User: A lone tryptophan sits in a helix at this site on a MerR family transcriptional regulator from Actinomycetes. What does a nanobody need to fit the surface around it?

Target sequence: MSFYSPGETAEKSGFSIDTLRYYEKIGLLSDIARNAAGRRVFTDDDLAWLHMLRCLRETGMPIAEMLRFSELLRGGEETFKERVELLEAHDRRVEEQIAVLKTQQEHIQWKIGYYRKLT

Starting nanobody: EVQLVESGGGLVQPGGSLTLSCAASGFTFSSYRMAWYRQAPGKKRELVAFIRSDGTPKYMDSVKGRFTISRDNAKNSVYLQMNSLRAEDTAVYYCAARLEYGLSTSWGQGTLVTVSS

Folding the sequences together gives this model.
């Protein structure tokens, strides 16, 4: 099924229904379709976008930058280059975070070795 | 500039058929999901069907089995074949375009379909 209720969308995206409404209010979600009964229906495109939003949020992108990205998406083909630049900048920040986590992991590994020697 | 021009609306009897057409210009048609929406008086605009850029159609339950959406990327056109029409299908039908996985929808001006004996 390519159409999802708000509840199904929350379950599949990992966002609460309240978060979905908030995202619609602030412009992170737009043009959500309605069925014959007037109820919101989400499409596979909406779900794909929500998965992207979760990725950006979980990798530390601020809400203001996520909003800027959504504005670029509304700009059509003219903004493709700007979208790439925004995502490339974020990718570099993610690389920096990975490097930090690897350094912290090395310290944990050293500590594991230390305690293993005492056992 | 995105332009969507619907045609083919009219008066039809219950059980009849109509084909709606939408001619698109001003964008890379093959990259867009195309859709038909409708709005009856006093109701919110509702999705009827959409068709992805690769030609995969999806239908709302209210029209599944009766309506067929199709597209011709060479002609920058999308179609809605409506069969077994009912009074509740009476509405203004709008062509819509949305970039695949995009956030906003461009709309046509609409074409009226009246199903009445």
């Amino acid at each position: 099924m390519s159409f999802y209720s708000p509840g199904e969308t929350a379950e599949k995206s990992g966002f609460s229904i309240d978060t979905l409404r908030y995202y619609e209010k602030i412009g992170l979600l737009s043009d959500i379709a309605r069925n014959a009964a007037g109820r919101r229906v989400f499409t596979d495109d909406d779900l794909a976008w929500l998965h992207m939003l979760r990725c950006l949020r979980e990798t530390g992108m601020p809400i203001a930058e996520m909003l800027r990205f959504s504005e670029l998406l509304r700009g059509g083909e003219e903004t493709f280059k700007e979208r790439v630049e925004l995502l490339e900048a974020h990718d570099r920040r993610v690389e920096e975070q990975i490097a930090v986590l690897k350094t912290q992991q090395e310290h944990i590994q050293w500590k594991i070795g230390y305690y293993r020697k005492l056992t | 500039e995105v332009q969507l021009v619907e045609s083919g609306g009219g008066l039809v009897q219950p059980g009849g058929s109509l084909t709606l057409s939408c001619a698109a210009s001003g964008f890379t048609f093959s990259s867009y999901r195309m859709a038909w929406y409708r709005q009856a008086p006093g109701k919110k605009r509702e999705l009827v069907a959409f068709i992805r850029s690769d030609g995969t159609p999806k239908y709302m339950d209210s029209v599944k089995g009766r309506f067929t959406i199709s597209r011709d990327n060479a002609k920058n056109s999308v179609y809605l074949q409506m069969n077994s029409l009912r009074a509740e299908d009476t509405a203004v039908y709008y062509c819509a375009a949305r970039l695949e996985y995009g956030l906003s929808t461009s709309w046509g001006q609409g074409t009226l379909v009246t199903v009445s004996s």

Advisor: Comparing each variant with the running best offers clues. Structures and outcomes alike come from computed predictions, with no measured affinity behind them. Numbering runs sequentially along each chain, without an antibody scheme.

User: The first round is S31L in the nanobody's CDR1, where serine has no consistent target contact. What happens?

Advisor: The replacement is predicted to stabilize the complex and becomes the running best. Leucine rests against target E77, probably adding nonpolar contact that serine is too short to make. Elsewhere, binder E46 and R98 gain hydrogen bonds to the backbone of target A36 and D31, respectively.

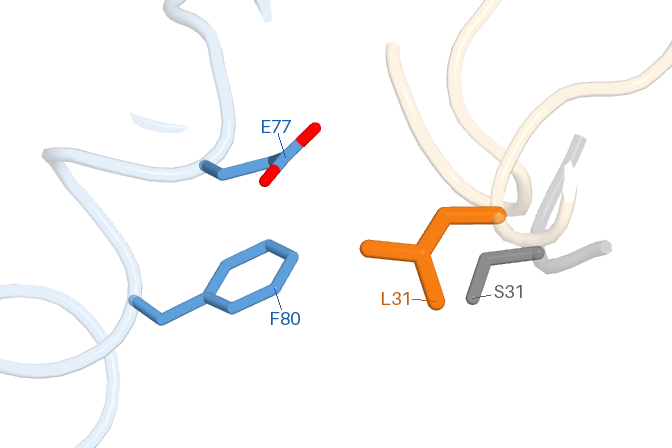
S31L beside target E77 and F80, with the old side chain gray, the new one orange and target residues blue. Dashes in these pictures mark polar contacts in a single prediction; a bond that most other predictions lack is treated as absent in the text.

User: What about L31V+E100L? Binder L31 touches target E77, and E100 in CDR3 lies near the similarly charged target D45.

Advisor: The pair scores far below the running best and is dropped. The variant cannot be placed reliably on the target, so there are no contacts to explain the loss or divide the blame.

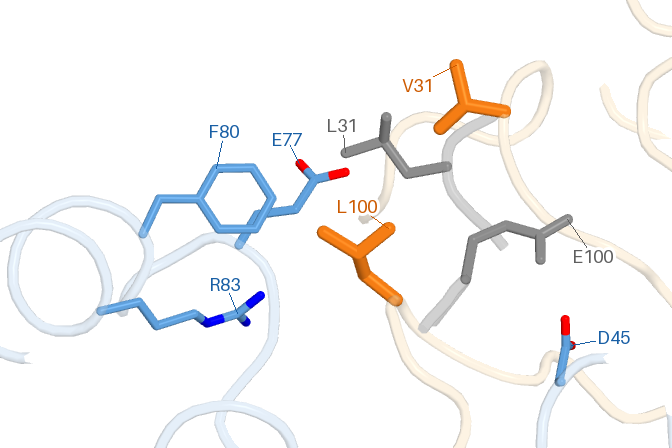
L31V+E100L with target D45, E77, F80 and R83.

User: How does Y59L fare? This CDR2 tyrosine only grazes target F3.

Advisor: It underperforms in silico, so tyrosine stays. Leucine grazes F3 too, leaving the result unexplained by contacts. The ring may help support the nanobody's own fold.

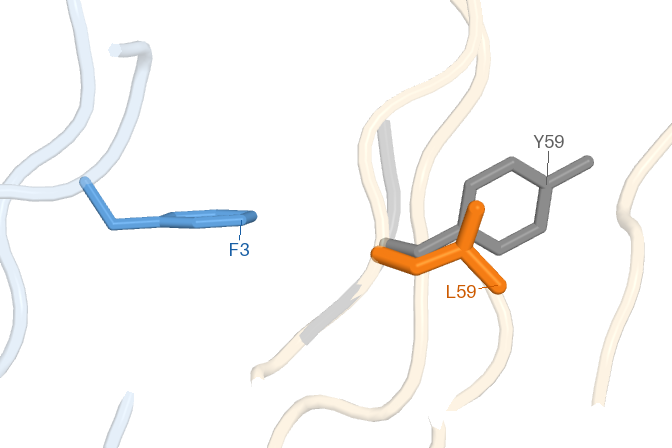
Y59L near target F3.

User: And L99Q+E100K in CDR3? The leucine lies against target G76 and F80, and the glutamate is near target D45.

Advisor: This is expected to reduce affinity sharply and is not kept. No dependable binding arrangement emerges. Losing nonpolar contact with F80 could matter, as could reversing the charge. Both pairs that replace binder E100 do badly, but neither isolates it.

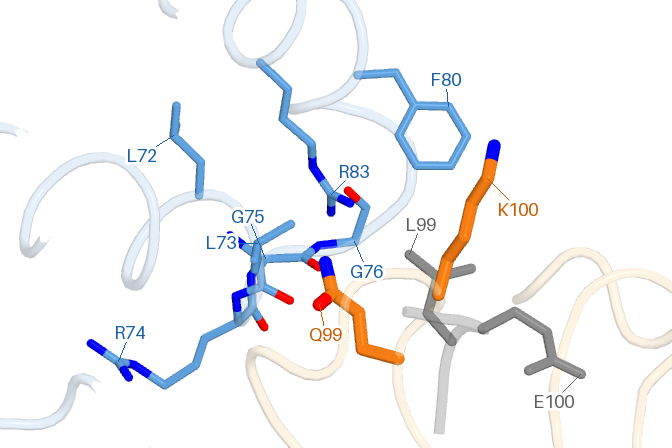
L99Q+E100K laid onto the earlier design's pose, with target residues including L73, G76, F80 and R83.

User: In CDR1, F27 skims target E77, while R33 forms a salt bridge with target D45. What does F27H+R33K do?

Advisor: It is predicted to destabilize the complex, and the running best stands. Histidine still skims E77 and lysine still pairs with D45, so the contacts offer no clear cause. Either arginine's broader hydrogen-bonding group or phenylalanine's support of the loop might be missed.

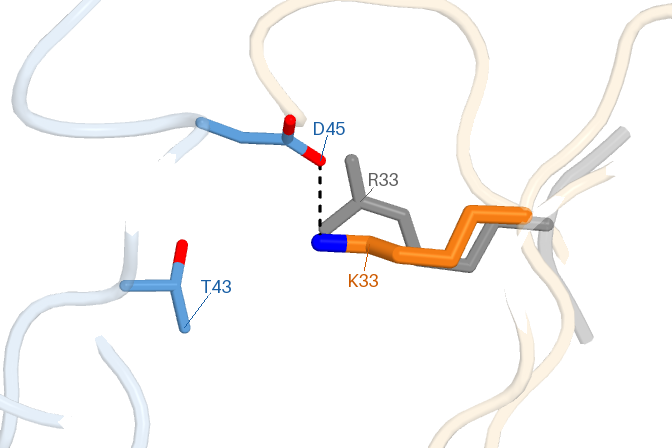
R33K with target T43 and D45.

User: Take T28N+R52K. T28 in CDR1 hydrogen-bonds to target E77 through both backbone and side chain, and R52 in CDR2 forms a salt bridge with target D45.

Advisor: The variant scores level with the running best and is not adopted. Asparagine loses the backbone bond but still hydrogen-bonds to E77, and lysine keeps the salt bridge. Similar chemistry seems to suffice here.

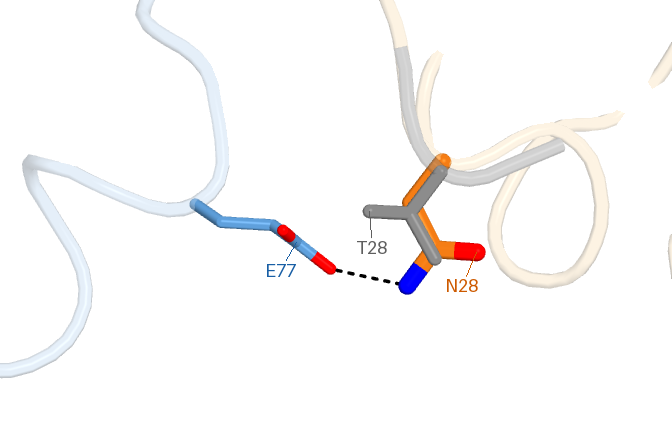
T28N beside target E77.

User: What of S104L, where the CDR3 serine sits against target R74?

Advisor: A large drop in affinity is expected, so serine remains. Leucine touches target D31 instead, while binder R52 loses its salt bridge to target D45 and binder L31 leaves target E77. Such scattered changes suggest that the bulkier side chain shifts the whole nanobody.

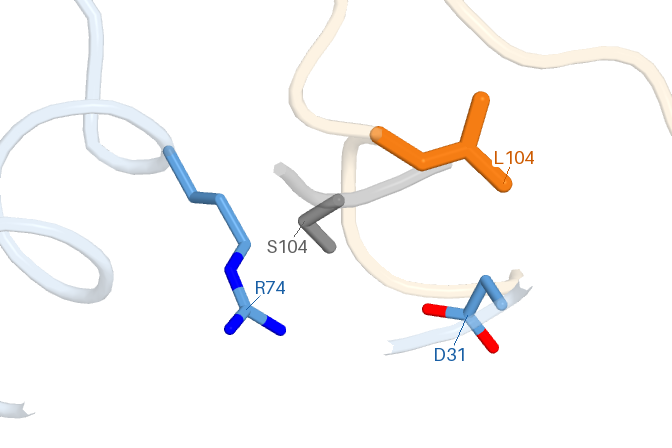
S104L with target D31 and R74.

User: How about F50L+K58A in CDR2? Both residues touch target F3, and the lysine also contacts and hydrogen-bonds to target S2.

Advisor: Together they outperform the running best in silico, and both are carried forward. Leucine and alanine each keep contact with F3, though the bond to S2 goes. Smaller side chains may accommodate the target's ring more comfortably, but neither replacement can be credited alone.

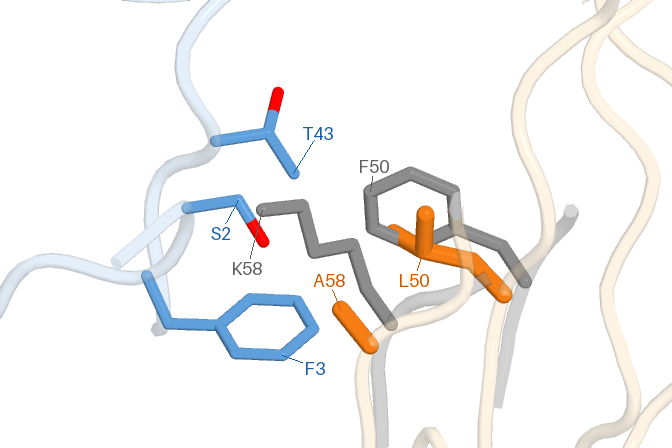
F50L+K58A with target S2, F3 and T43.

User: Y101 in CDR3 lies against target D45 and A48, with a backbone hydrogen bond to D45. What follows from Y101F?

Advisor: Predicted affinity hardly changes, and tyrosine is retained. Phenylalanine only brushes target D45, A48 and L73, which suggests that the hydroxyl and the closer contacts contribute little.

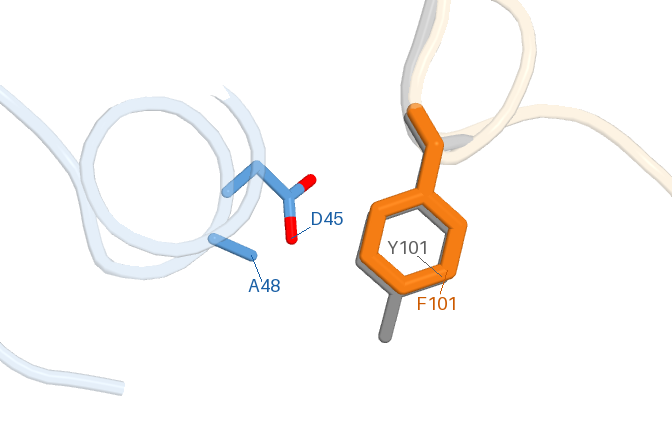
Y101F near target D45 and A48.

User: And L103H? This CDR3 leucine nestles among target W49, the site's tryptophan, and S70, L73 and R74. Its backbone hydrogen-bonds to target S30 and L73.

Advisor: Histidine scores below leucine and is set aside. It still touches W49 and L73, and hydrogen-bonds to target S30, W49 and the L28 backbone, but leaves S70 and R74. The new polar bonds apparently cannot make up for leucine's fit in this partly hydrophobic pocket.

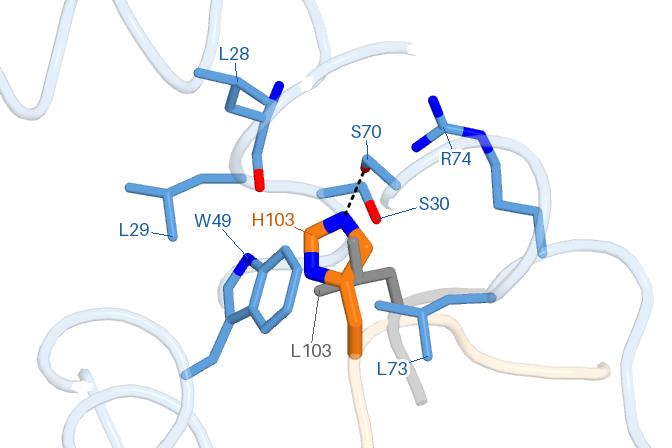
L103H among target L28, S30, W49, S70, L73 and R74.

User: What does L31W do in CDR1, where leucine touches target E77?

Advisor: It roughly ties with the running best, so leucine stays. Tryptophan reaches both E77 and target F80, and binder Y32 gains a hydrogen bond to E77. Meanwhile binder L103 loses its backbone bond to target L73 and its contact with target R74, so gains and losses may cancel.

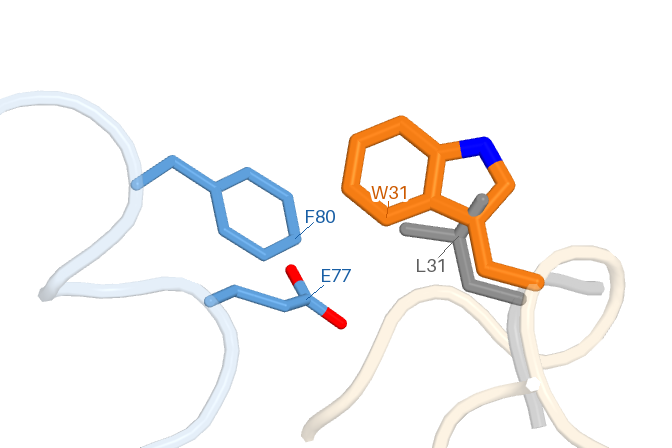
L31W with target E77 and F80.

User: Consider F27I+T105D. F27 in CDR1 has only glancing contact with target E77. T105 in CDR3 touches target D31 and hydrogen-bonds to it through backbone and side chain.

Advisor: The pair is expected to enhance affinity and becomes the running best. Isoleucine remains marginal at E77, while aspartate keeps the backbone bond but puts a negative charge beside D31. Those local contacts do not explain the gain. The loops may settle differently, since binder Y32 and L99 now engage target E77 while binder L31 leaves it. Which replacement is responsible is unresolved.

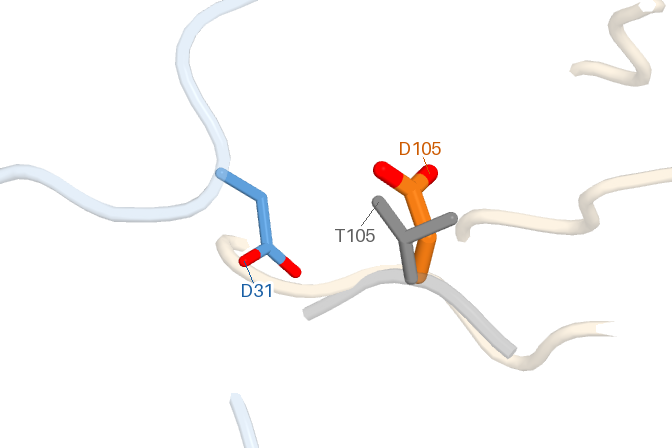
T105D beside target D31.

User: What about R52K+Y101F? Binder R52 now touches target M1 and pairs with target D45, while binder Y101 just brushes target L73.

Advisor: Predicted stability is about the same, and the pair is not kept. Lysine forms its salt bridge with target D44 instead, and phenylalanine still brushes L73. The neighbouring acid seems to be an adequate partner for the positive charge.

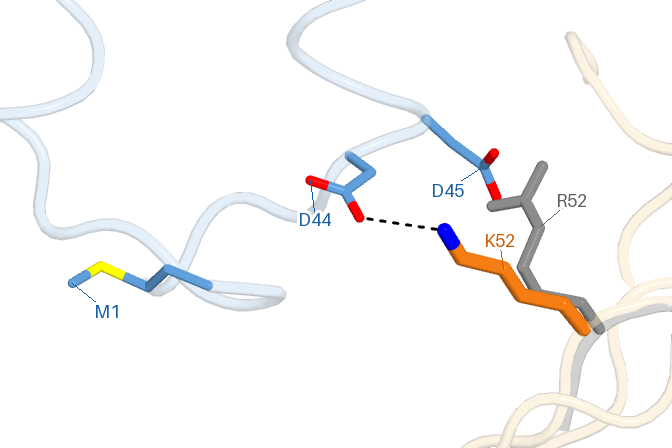
R52K with target M1, D44 and D45.

User: How does R33N fare, given this CDR1 arginine's salt bridge to target D45?

Advisor: It is predicted to destabilize the complex, so arginine stays. Asparagine offers D45 only a neutral hydrogen bond, and binder R98 loses its salt bridge to target D46. A new one between binder E100 and target R83 apparently does not compensate. This acidic helical patch likely prefers a long, positive side chain.

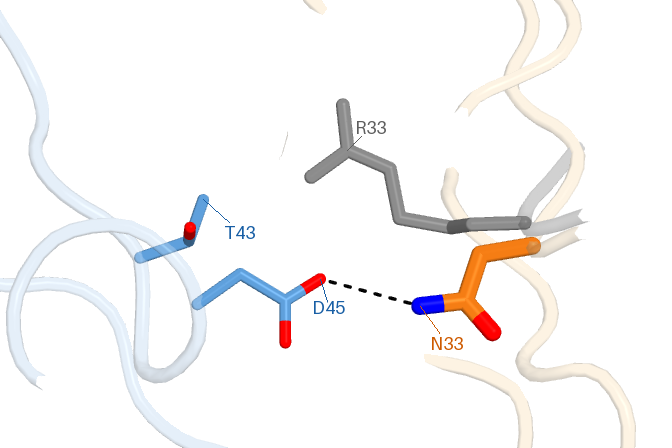
R33N with target T43 and D45.

User: And R33T+R52N? Both binder arginines pair with target D45, and R52 also touches target M1.

Advisor: This variant underperforms in silico and is dropped. Threonine scarcely reaches D45, and asparagine keeps only the M1 contact. Losing both salt bridges is the probable cause, though their shares cannot be separated.

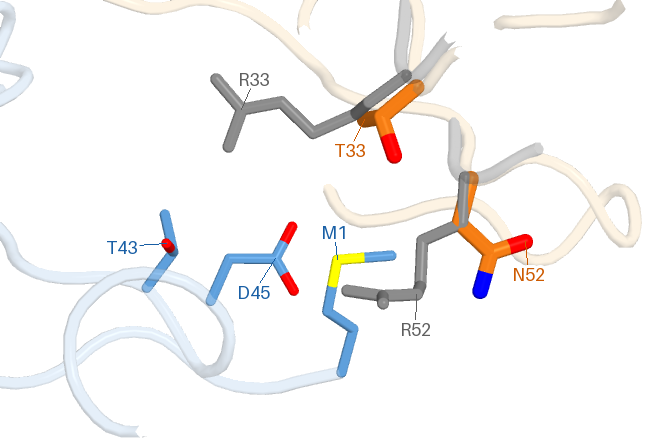
R33T+R52N with target M1, T43 and D45.

User: What happens with R52K+G102V? Binder R52 contacts target M1 and D45, and G102 in CDR3 lightly touches target L73.

Advisor: The pair scores below the running best and is not adopted. Lysine again pairs with target D44, while valine presses against target D46 and W49. Since R52K appears in two neutral pairs, valine is the likelier cause, perhaps crowding the site or restricting a turn that needs glycine. It is not tested alone, however.

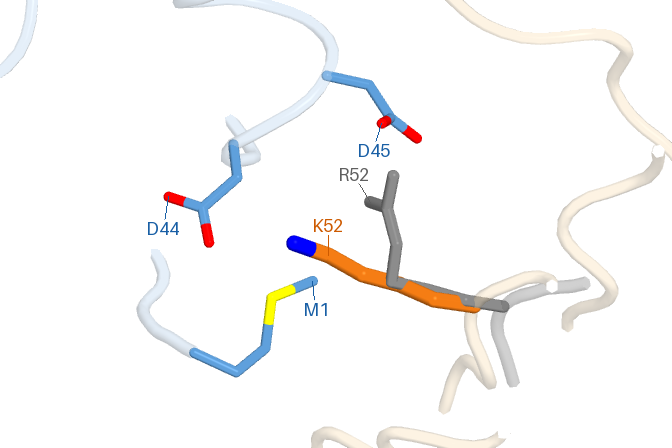
R52K near target M1, D44 and D45.

User: Which design is best overall, and what does this target want?

Advisor: The best carries F27I+S31L+F50L+K58A+T105D. It scores far above the start and has a confidently predicted interface, though real binding is unknown.

Final sequence: EVQLVESGGGLVQPGGSLTLSCAASGITFSLYRMAWYRQAPGKKRELVALIRSDGTPAYMDSVKGRFTISRDNAKNSVYLQMNSLRAEDTAVYYCAARLEYGLSDSWGQGTLVTVSS

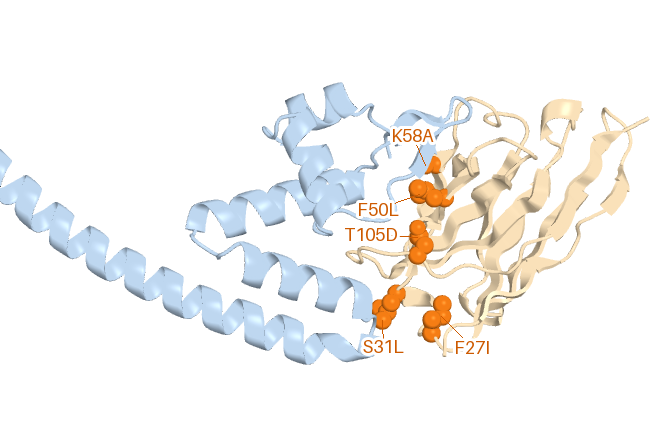
The whole final complex, with the target pale blue, the binder pale orange and side chains that differ from the start as orange spheres.

The predictions favor positive side chains facing target D45 and D46: arginine at binder positions 33 and 98, the latter never varied, and arginine or lysine at 52. They favor leucine at binder 103 against target W49 and L73, and a sizeable hydrophobic residue at 31, which joins binder L99 on target F80. Binder T28 and Y32 supply hydrogen bonds to target E77. Around target F3, the smaller binder pair L50 and A58 is preferred, alongside the unchanged framework residues L47 and M60. Binder I27 and D105 are favored together, for unclear reasons.

In the binder, the predictions argue against leucine's bulk at 104, histidine at 103, leucine at 59 and short neutral residues at 33. Paired replacements also suggest caution with L99, E100 and G102. Nearby like charges are not reason enough for a replacement, since the best design holds both E100 and D105 close to target aspartates.